Fitting an antibody Fv to a Flavobacterium 2'-5' RNA ligase family protein

A loop tyrosine, surrounded by both chains of the starting antibody, marked the site on this target, a 2'-5' RNA ligase family protein from Flavobacterium. All structures and binding effects described here were computed, not measured.

Target sequence: MENKYSLAFIPDSNTIEEIKKMKLQLADKIGWYNSKNSLAHITICEFSTTENNIEIVKKQIDRKTSTYSPIEIELNGFDSYPNGAFFIKPSEDSISELKNIMKSLTTTLSINKIYKSSEPHLSIARKLDDKKLNTANNLFQKINLSFLCHSVFLRKFNPSIKQFEIIDSFEFKNEDSSEEIQGSLF

Starting Fv: VH: QVQLVQSGAEVKKPGASVKVSCKVSGYPLTGYNTHWVRQAPGKGLEWMGGFFRAFDEPIYAQKFQGRVTMTEDTSTDTAYMELSSLRSEDTAVYYCATSDGDIEDMGELDPWGQGTLVTVSS VL: QSVVTQPPSVSAAPGQKVTISCSGSSSDFEDLYVSWYQQLPGTAPKLLIYDDDERESGIPDRFSGSKSGTSATLGITGLQTGDEADYYCGTFDYSTGTYVFGGGTKLTVL

Backbone model:
């Protein structure tokens, strides 16, 4: 039996609240839409594995994330696609930093089939029809938010509610820096 | 609006190969996974394989492994499916279809191309 | 390889309700999302339902999807003669990276 898992960056509570306000503002204009109630996140990857193997994967994540340093992420634009996706973009510098972590982390995991996100983004809505997408593009034109990215979150899909739920978090600890102690005291 | 336009009908002899094209317009091909699905006359839909953004490579259904090759030309936003060693039972309509390249949205195929009839006869 | 099973045909009169089932061969099916496709004669398939129960834009609310255990169901109420078509379920198997269709169900509106 395999379960579906996700690794994601999750912004701070202030950023989450600002994004929640945007999602509610959109719902006031167009009614309920896909992703309205989802927690703000930037997906790293998704995969399926067993309950036994996920415990090994957690150790791999913890070991790797402990070597990262926290990074400041700027969210500075909106974009959309004709398929109905409406989302927030990180700055180009923030995208580059996030991609480095995403690539480094996903290459260390012992997962046979790992679905890697290609472009870091923070979804607001998906599957909007043309009229609703146009409303979203007119409603939201500028954003200037930032948050400190200092952890990766492991989420498990709950089929009963069709949502990912956070089941673990992994702090960046900067442990592979030059802080290693060379000798013992006498 | 995203549209998929496929190459025209083909007639082939057994043992030949066929290469079907699928041009994506309205959005870059690199935003999608491109799937190939065939349908023999009077039969159901049969998934042949797909080219996935998550891997930047194709995955083929086992039945077609070794006979099918799926490629892309991102400069023309065109996906290709080539089926070799054709047999009469390969006579079918061949569809391309897309799923979202975003790994959170890979579960549905939309839109579809108009289909390409490939007839294999001796 | 996963097997997904549908009845070969169903029928009902105009105005009635019909359901079409889609059954997975393993318990892993319970955790997979199911999509439903309509294929009118001579045309490409068209997405009706995704994520088990979400209607695609422009699809009337008399089409509905549900899933319980290893079985998914497409429901059609208020049947119209224009609903006569072949219906397919499909699912993406995350563990293998493959897509699987059911065998299809021919709906006849009598």
């Amino acid at each position: 039996m395999e379960n579906k898992y996700s690794l994601a960056f999750i912004p701070d509570s202030n950023t989450i609240e600002e994004i929640k306000k945007m999602k509610l503002q959109l719902a006031d204009k167009i009614g309920w839409y896909n992703s309205k109630n989802s927690l703000a996140h930037i997906t790293i990857c998704e995969f399926s594995t067993t309950e036994n193997n996920i415990e090994i994967v957690k150790k791999q994540i913890d070991r790797k994330t402990s070597t990262y340093s926290p990074i400041e992420i700027e969210l500075n634009g909106f974009d959309s696609y004709p398929n109905g996706a409406f989302f927030i973009k990180p700055s180009e510098d923030s995208i580059s930093e996030l991609k480095n972590i995403m690539k480094s982390l996903t290459t260390t995991l012992s997962i046979n089939k790992i679905y890697k996100s290609s472009e870091p983004h923070l979804s607001i809505a998906r599957k909007l029809d043309d009229k609703k997408l146009n409303t979203a593009n007119n409603l939201f034109q500028k954003i200037n938010l930032s948050f400190l990215c200092h952890s990766v979150f492991l989420r498990k899909f709950n089929p009963s509610i069709k949502q990912f739920e956070i089941i673990d978090s992994f702090e960046f600890k900067n442990e592979d820096s030059s802080e290693e102690i060379q000798g013992s005291l006498f | 609006q995203v549209q998929l336009v496929q190459s025209g009908a083909e007639v082939k002899k057994p043992g030949a190969s066929v290469k079907v094209s699928c041009k994506v317009s309205g959005y870059p091909l690199t935003g999608y996974n491109t799937h190939w699905v065939r349908q023999a006359p009077g039969k159901g839909l049969e998934w042949m394989g797909g080219f996935f953004r998550a891997f930047d490579e194709p995955i083929y259904a086992q039945k077609f492994q070794g006979r099918v090759t799926m490629t892309e030309d991102t400069s023309t936003d065109t996906a290709y499916m080539e089926l070799s060693s054709l047999r009469s039972e390969d006579t079918a309509v061949y569809y391309c279809a897309t799923s979202d390249g975003d790994i959170e949205d890979m579960g549905e195929l939309d839109p579809w191309g108009q289909g390409t009839l490939v007839t294999v006869s001796s | 390889q996963s097997v997904v099973t549908q009845p070969p045909s169903v029928s009902a009169a105009p105005g009635q309700k019909v359901t079409i089932s889609c059954s997975g061969s393993s318990s892993d099916f319970e955790d997979l999302y199911v999509s439903w496709y309509q294929q009118l004669p001579g045309t490409a398939p068209k997405l009706l339902i995704y994520d088990d129960d979400e209607r695609e834009s422009g699809i009337p609310d008399r089409f509905s999807g549900s899933k319980s255990g290893t079985s998914a169901t497409l429901g059609i109420t208020g049947l119209q003669t224009g609903d006569e078509a072949d219906y397919y379920c499909g699912t993406f198997d995350y563990s293998t990276g493959t897509y699987v269709f059911g065998g299809g169900t021919k709906l006849t509106v009598l």

Antibody residues carry HC (heavy chain) or LC (light chain) and are numbered sequentially along each chain; unprefixed residues belong to the target. Each round was compared with the baseline, the best design up to that point.

Round 1 combined HC Y27Q with LC Y50R, S57W and S95R. HC Tyr27 had rested on Tyr81 and Pro82, framework residue LC Tyr50 had contacted Asn34 and Lys127, and the serines had only grazed the target. The set was predicted to be severely damaging, leaving no reliable binding mode. Placing arginine near Lys127 may have contributed.

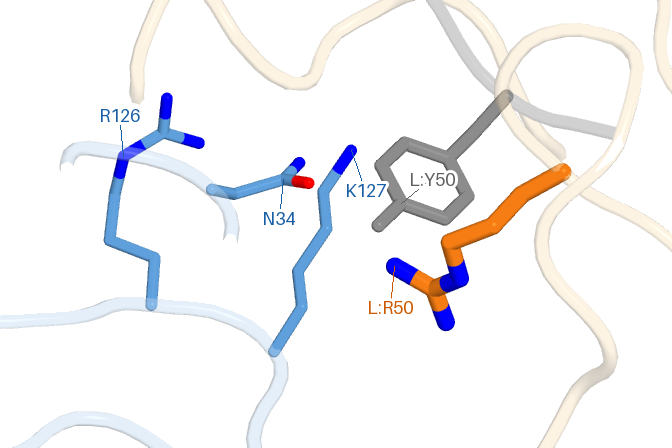
LC Y50R beside Asn34, Arg126 and Lys127, with the old side chain gray, the new one orange and target residues blue. Only one of the repeated predictions is pictured each time, with dashes for its possible hydrogen bonds; some don't hold up in repeat predictions, and the text doesn't count them.

Round 2 made LC Y94R in CDR-L3, where the tyrosine had packed against Lys4, Glu46 and Tyr115 and hydrogen-bonded to Glu46. This was predicted to be advantageous and became the baseline. Arginine kept a backbone hydrogen bond to Tyr115 and formed a salt bridge with Glu46, which perhaps outweighed repulsion from Lys4 and contacts lost elsewhere with Phe157 and Lys162.

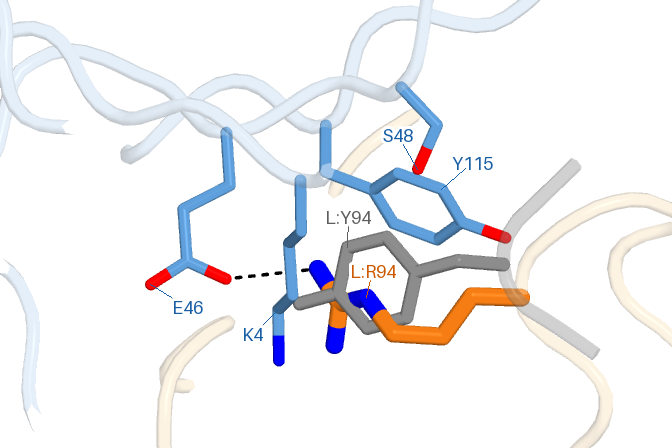
LC Y94R with Lys4, Glu46 and Tyr115.

In round 3, HC E104Y joined LC R94G, T96N and G97L. HC Glu104 had hydrogen-bonded to His41 and Thr43, LC Arg94 had paired with Glu46, and the other two had skimmed Lys113. Severe damage was predicted, with no dependable placement of the antibody. Losing both polar anchors was a plausible cause.

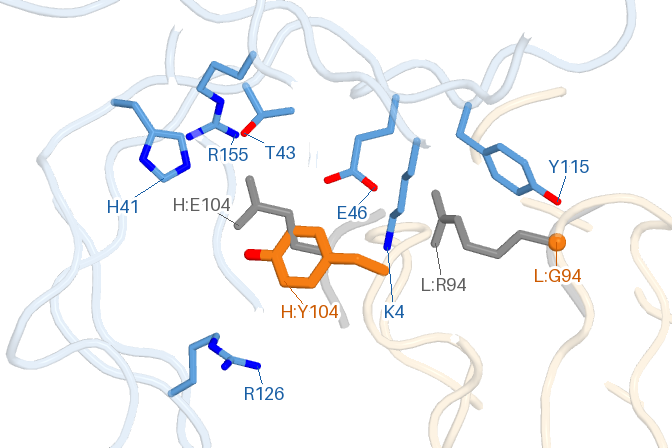
HC E104Y and LC R94G, overlaid on the baseline pose, near His41, Thr43 and Glu46.

Round 4 tested HC Y27A, HC A54M and LC S95W. The original residues had lain against Tyr81 and Pro82, against Tyr115, and loosely beside Lys113, respectively. These too were predicted to be highly damaging, and no credible complex emerged. Lost aromatic packing or crowding by the larger side chains could have been responsible.

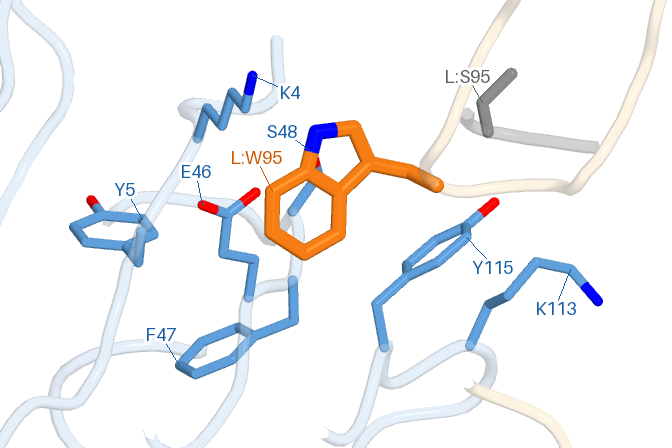
LC S95W, overlaid on the baseline pose, near Glu46, Phe47 and Lys113.

Round 5 brought HC F55R and D102R together with LC Y33R and S95I. HC Phe55 had packed on Lys113 and Tyr115, HC Asp102 had hydrogen-bonded to His121, LC Tyr33 had touched Lys162, and LC Ser95 had brushed Lys113. The prediction was damaging, and the antibody shifted. LC Ile95 gained packing and HC Arg102 met Tyr81, but HC Arg55 faced Lys113 and LC Arg33 found no lasting partner. Positive charge probably suited this lysine-rich surface poorly.

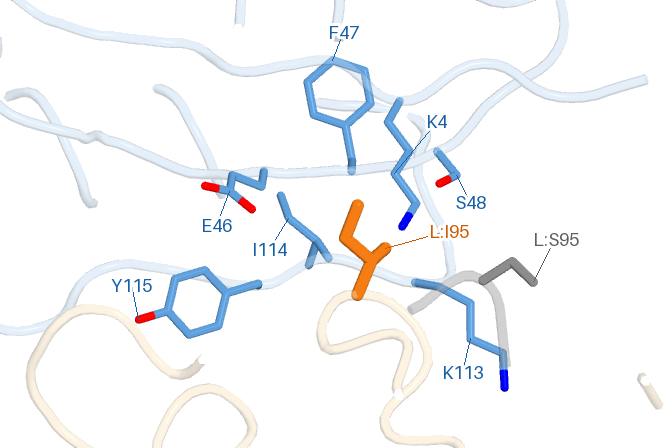
LC S95I near Lys4, Glu46, Phe47 and Lys113, with the baseline antibody overlaid on the new pose.

Round 6 made LC D31V in CDR-L1, replacing an aspartate that scarcely reached Pro159. It was predicted to be tolerated, leaving the baseline unchanged. Valine packed on the proline, a reasonable nonpolar match that brought no clear gain alone.

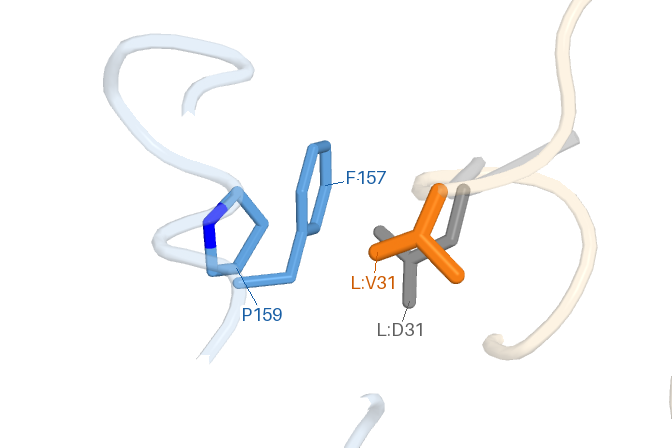
LC D31V beside Phe157 and Pro159.

Round 7 comprised HC Y32D and D100E with LC D52S and G97K. HC Tyr32 had lacked a stable contact, HC Asp100 had hydrogen-bonded to Asn83, LC Asp52 had paired with Lys162, and LC Gly97 had bordered Lys113 and Tyr115. The combination was predicted to be very damaging and gave no trustworthy pose. Removing a salt bridge while putting lysine near Lys113 may explain this.

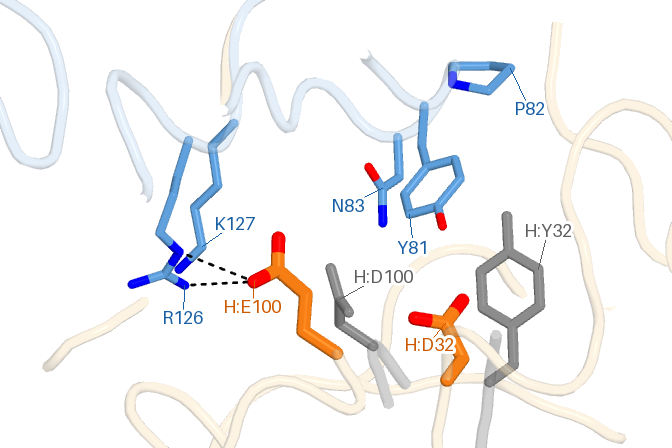
HC D100E and Y32D near Tyr81, Pro82 and Asn83.

Round 8 introduced HC I103P in CDR-H3, where isoleucine had touched Thr43, Cys45, Glu46 and the stretch from Tyr115 to Ser117. The mutation was predicted to be tolerated but did not displace the baseline. Proline gave up Thr43 and Cys45 and kept the rest, suggesting that a compact side chain sufficed.

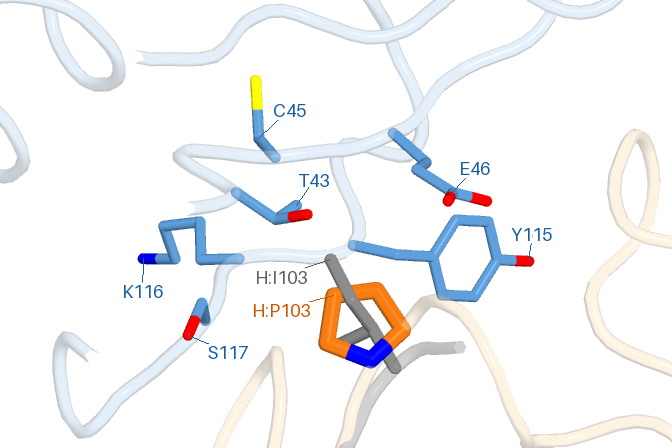
HC I103P among Thr43, Cys45, Glu46 and Tyr115.

Round 9 combined HC I103P and LC D31V with the reversion LC R94Y. The outgoing residues had contacted the Tyr115 stretch, the edge of Pro159, and Lys4, Glu46 and Tyr115, respectively. Together they were predicted to be advantageous, and all were carried forward. LC Val31 now reached Phe157 as well as Pro159, LC Tyr94 held Lys4 and Tyr115 without charge repulsion, and HC Glu104 packed against His41 and Thr43. Since the first two mutations had been neutral alone and arginine had earlier beaten tyrosine, the benefit apparently depended on context.

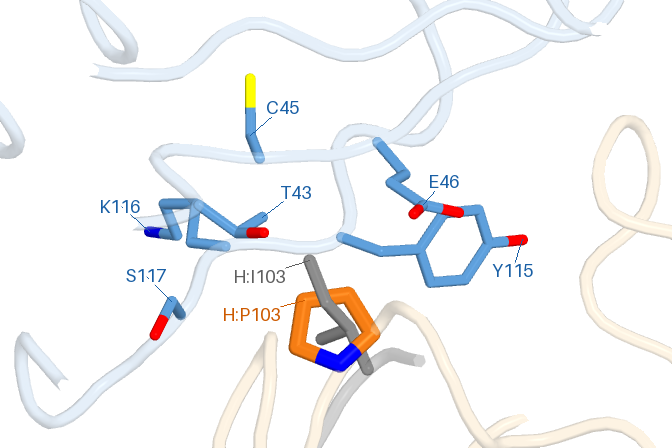
HC I103P with Glu46, Tyr115, Lys116 and Ser117.

Round 10 made LC G97A, at a glycine whose backbone now hydrogen-bonded to Tyr115. The added methyl group was predicted to be damaging. Alanine packed on Lys113 and Tyr115, but the hydrogen bond disappeared, as did a contact between HC Ile59 and Lys113. There was probably too little room for a side chain.

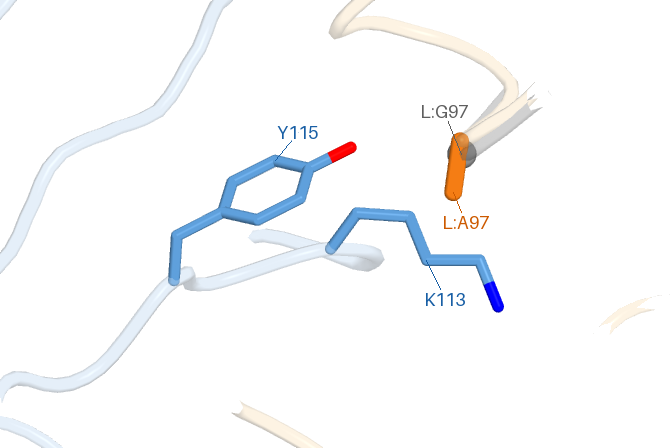
LC G97A beside Lys113 and Tyr115.

Round 11 tried HC Y27F, HC D105E and LC F92W. HC Tyr27 had spanned Tyr81 to Asn83, HC Asp105 had paired with Arg126, and LC Phe92 had leaned on Tyr115. Although conservative, the set was predicted to be damaging. HC Glu105 preserved the salt bridge, but HC Phe27 lost Asn83 and LC Trp92 made no persistent contact, so the aromatic changes were the likelier causes.

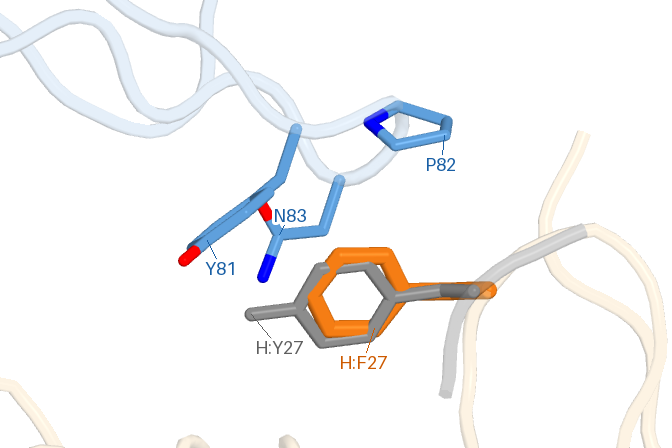
HC Y27F with Tyr81, Pro82 and Asn83.

Round 12 placed HC G31H at a CDR-H1 position with no regular target contact. Histidine was predicted to be tolerated, and the baseline stood. Its ring packed on Tyr81, but this apparently added little.

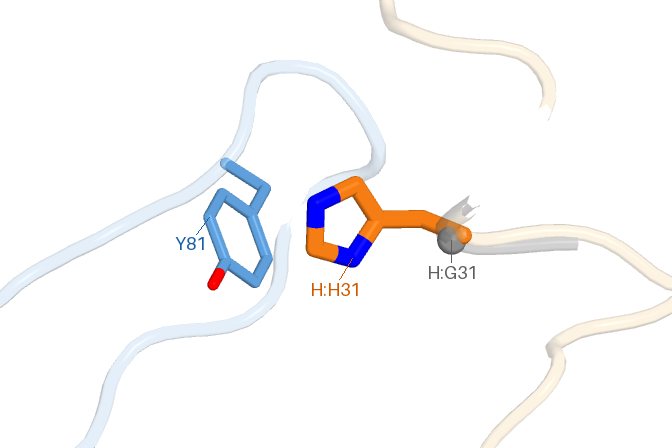
HC G31H beside Tyr81.

Round 13 joined HC P103Y and E104H to LC Y50F and S95Q. HC Pro103 had nestled against the Tyr115 stretch, and HC Glu104 had bonded to His41, Thr43 and Arg155. LC Tyr50 had packed on Arg126 and Lys127, while LC Ser95 had touched only lightly. The result was predicted to be strongly damaging. HC Tyr103, HC His104 and LC Gln95 hydrogen-bonded to Thr43, Glu46 and Glu2, respectively, yet the glutamate's network was gone and LC Phe50 lost Arg126. The new bonds were presumably poor compensation.

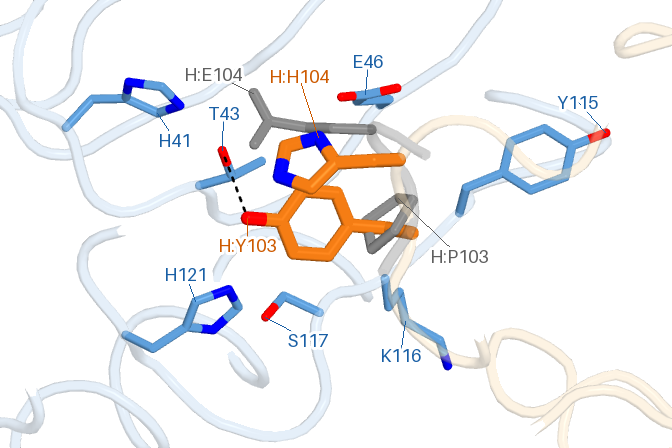
HC P103Y and E104H among His41, Thr43, Glu46 and Tyr115.

Round 14 made HC Y32S, HC M106Y and LC D28T, replacing residues that had contacted Asn83, Tyr115 and the Glu2 backbone, respectively. A damaging effect was predicted. HC Tyr106 still touched Tyr115, but the other two contacts faded and HC Glu104 lost packing on His41 and Thr43. Several small losses may have accumulated.

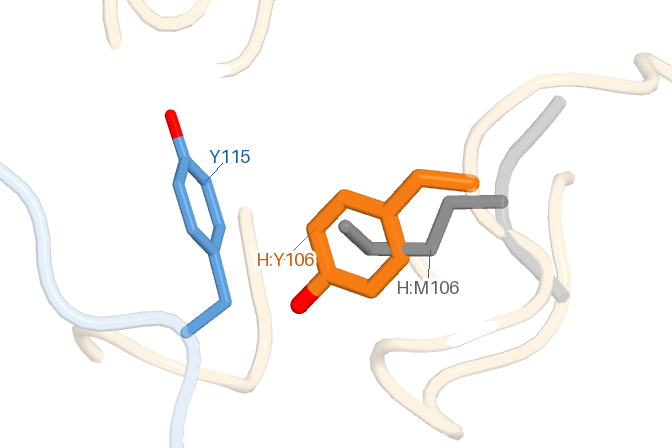
HC M106Y beside Tyr115.

Round 15 grouped HC A54G, HC D105G and LC Y33F. The alanine had touched Tyr115, the aspartate had paired with Arg126, and the tyrosine had packed on Phe157 and Lys162. These were predicted to be tolerated and were not retained. LC Phe33 kept both partners, while the glycines barely reached the target. Gains at LC Val31 and LC Tyr94 may have offset the losses, and this salt bridge appeared dispensable.

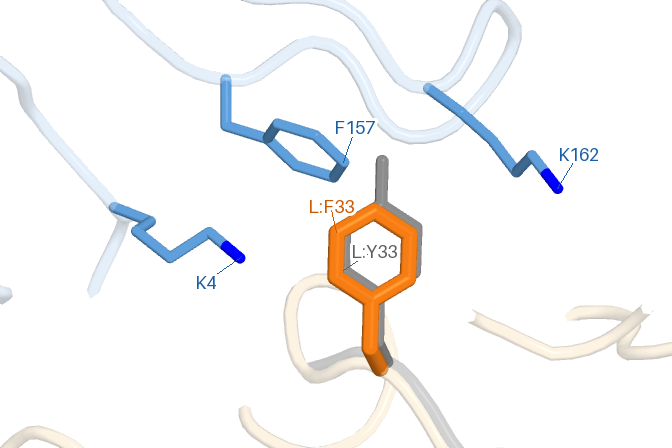
LC Y33F with Lys4, Phe157 and Lys162.

Round 16 combined HC F52I, F55L and D105N with LC Y33L. HC Phe52 had made no consistent contact, HC Phe55 had covered Lys113 to Tyr115, HC Asp105 had paired with Arg126, and LC Tyr33 had met Phe157 and Lys162. The set was predicted to be advantageous and became the baseline. HC Ile52 and HC Leu55 both packed on Tyr115, HC Asn105 hydrogen-bonded to Arg126, and LC Leu33 kept Phe157. HC Ala54 also gained a backbone hydrogen bond with Lys116. Smaller aliphatic side chains perhaps let CDR-H2 settle closer, though no mutation was tested alone.

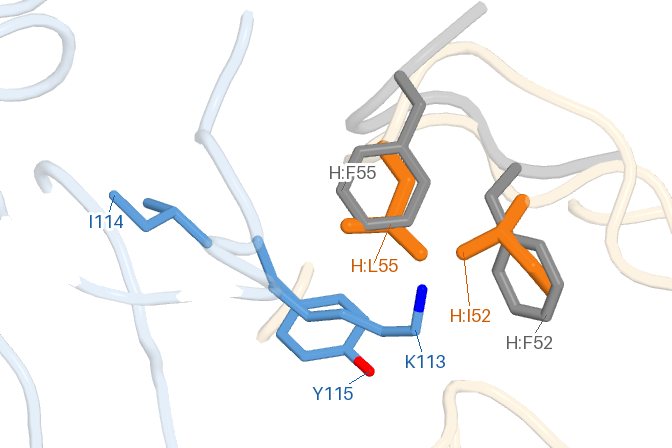
HC F55L and F52I beside Lys113, Ile114 and Tyr115.

This design was the best overall and was predicted to bind far better than the start. It carried HC F52I, F55L, I103P and D105N, plus LC D31V and Y33L.

Final Fv: VH: QVQLVQSGAEVKKPGASVKVSCKVSGYPLTGYNTHWVRQAPGKGLEWMGGFIRALDEPIYAQKFQGRVTMTEDTSTDTAYMELSSLRSEDTAVYYCATSDGDPENMGELDPWGQGTLVTVSS VL: QSVVTQPPSVSAAPGQKVTISCSGSSSDFEVLLVSWYQQLPGTAPKLLIYDDDERESGIPDRFSGSKSGTSATLGITGLQTGDEADYYCGTFDYSTGTYVFGGGTKLTVL

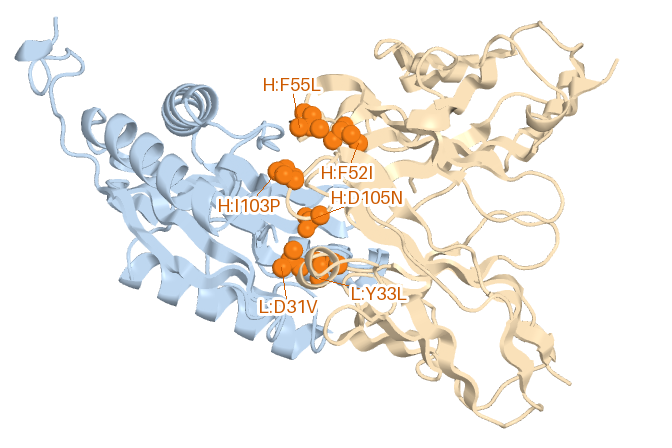
The final complex, with the target pale blue, the antibody pale orange and side chains differing from the start as orange spheres.

The predictions favored enclosing Tyr115 with modest nonpolar side chains at HC 52, 54, 55, 103 and 106, aromatic rings at LC 92 and 94, and glycine at LC 97. They favored keeping HC Glu104 for His41, Thr43 and Arg155, HC Tyr27 for Tyr81 and Pro82, and LC Tyr50 for Arg126 and Lys127, although these were only changed in groups. Aliphatic residues at LC 31 and 33 suited Pro159 and Phe157. Acidic partners remained around Arg126, Lys127 and Lys162, but HC 105 could be neutral. The changes to avoid were a side chain at LC 97 and, less certainly, bulk at LC 95 or positive charge facing the target's lysines without an acidic partner.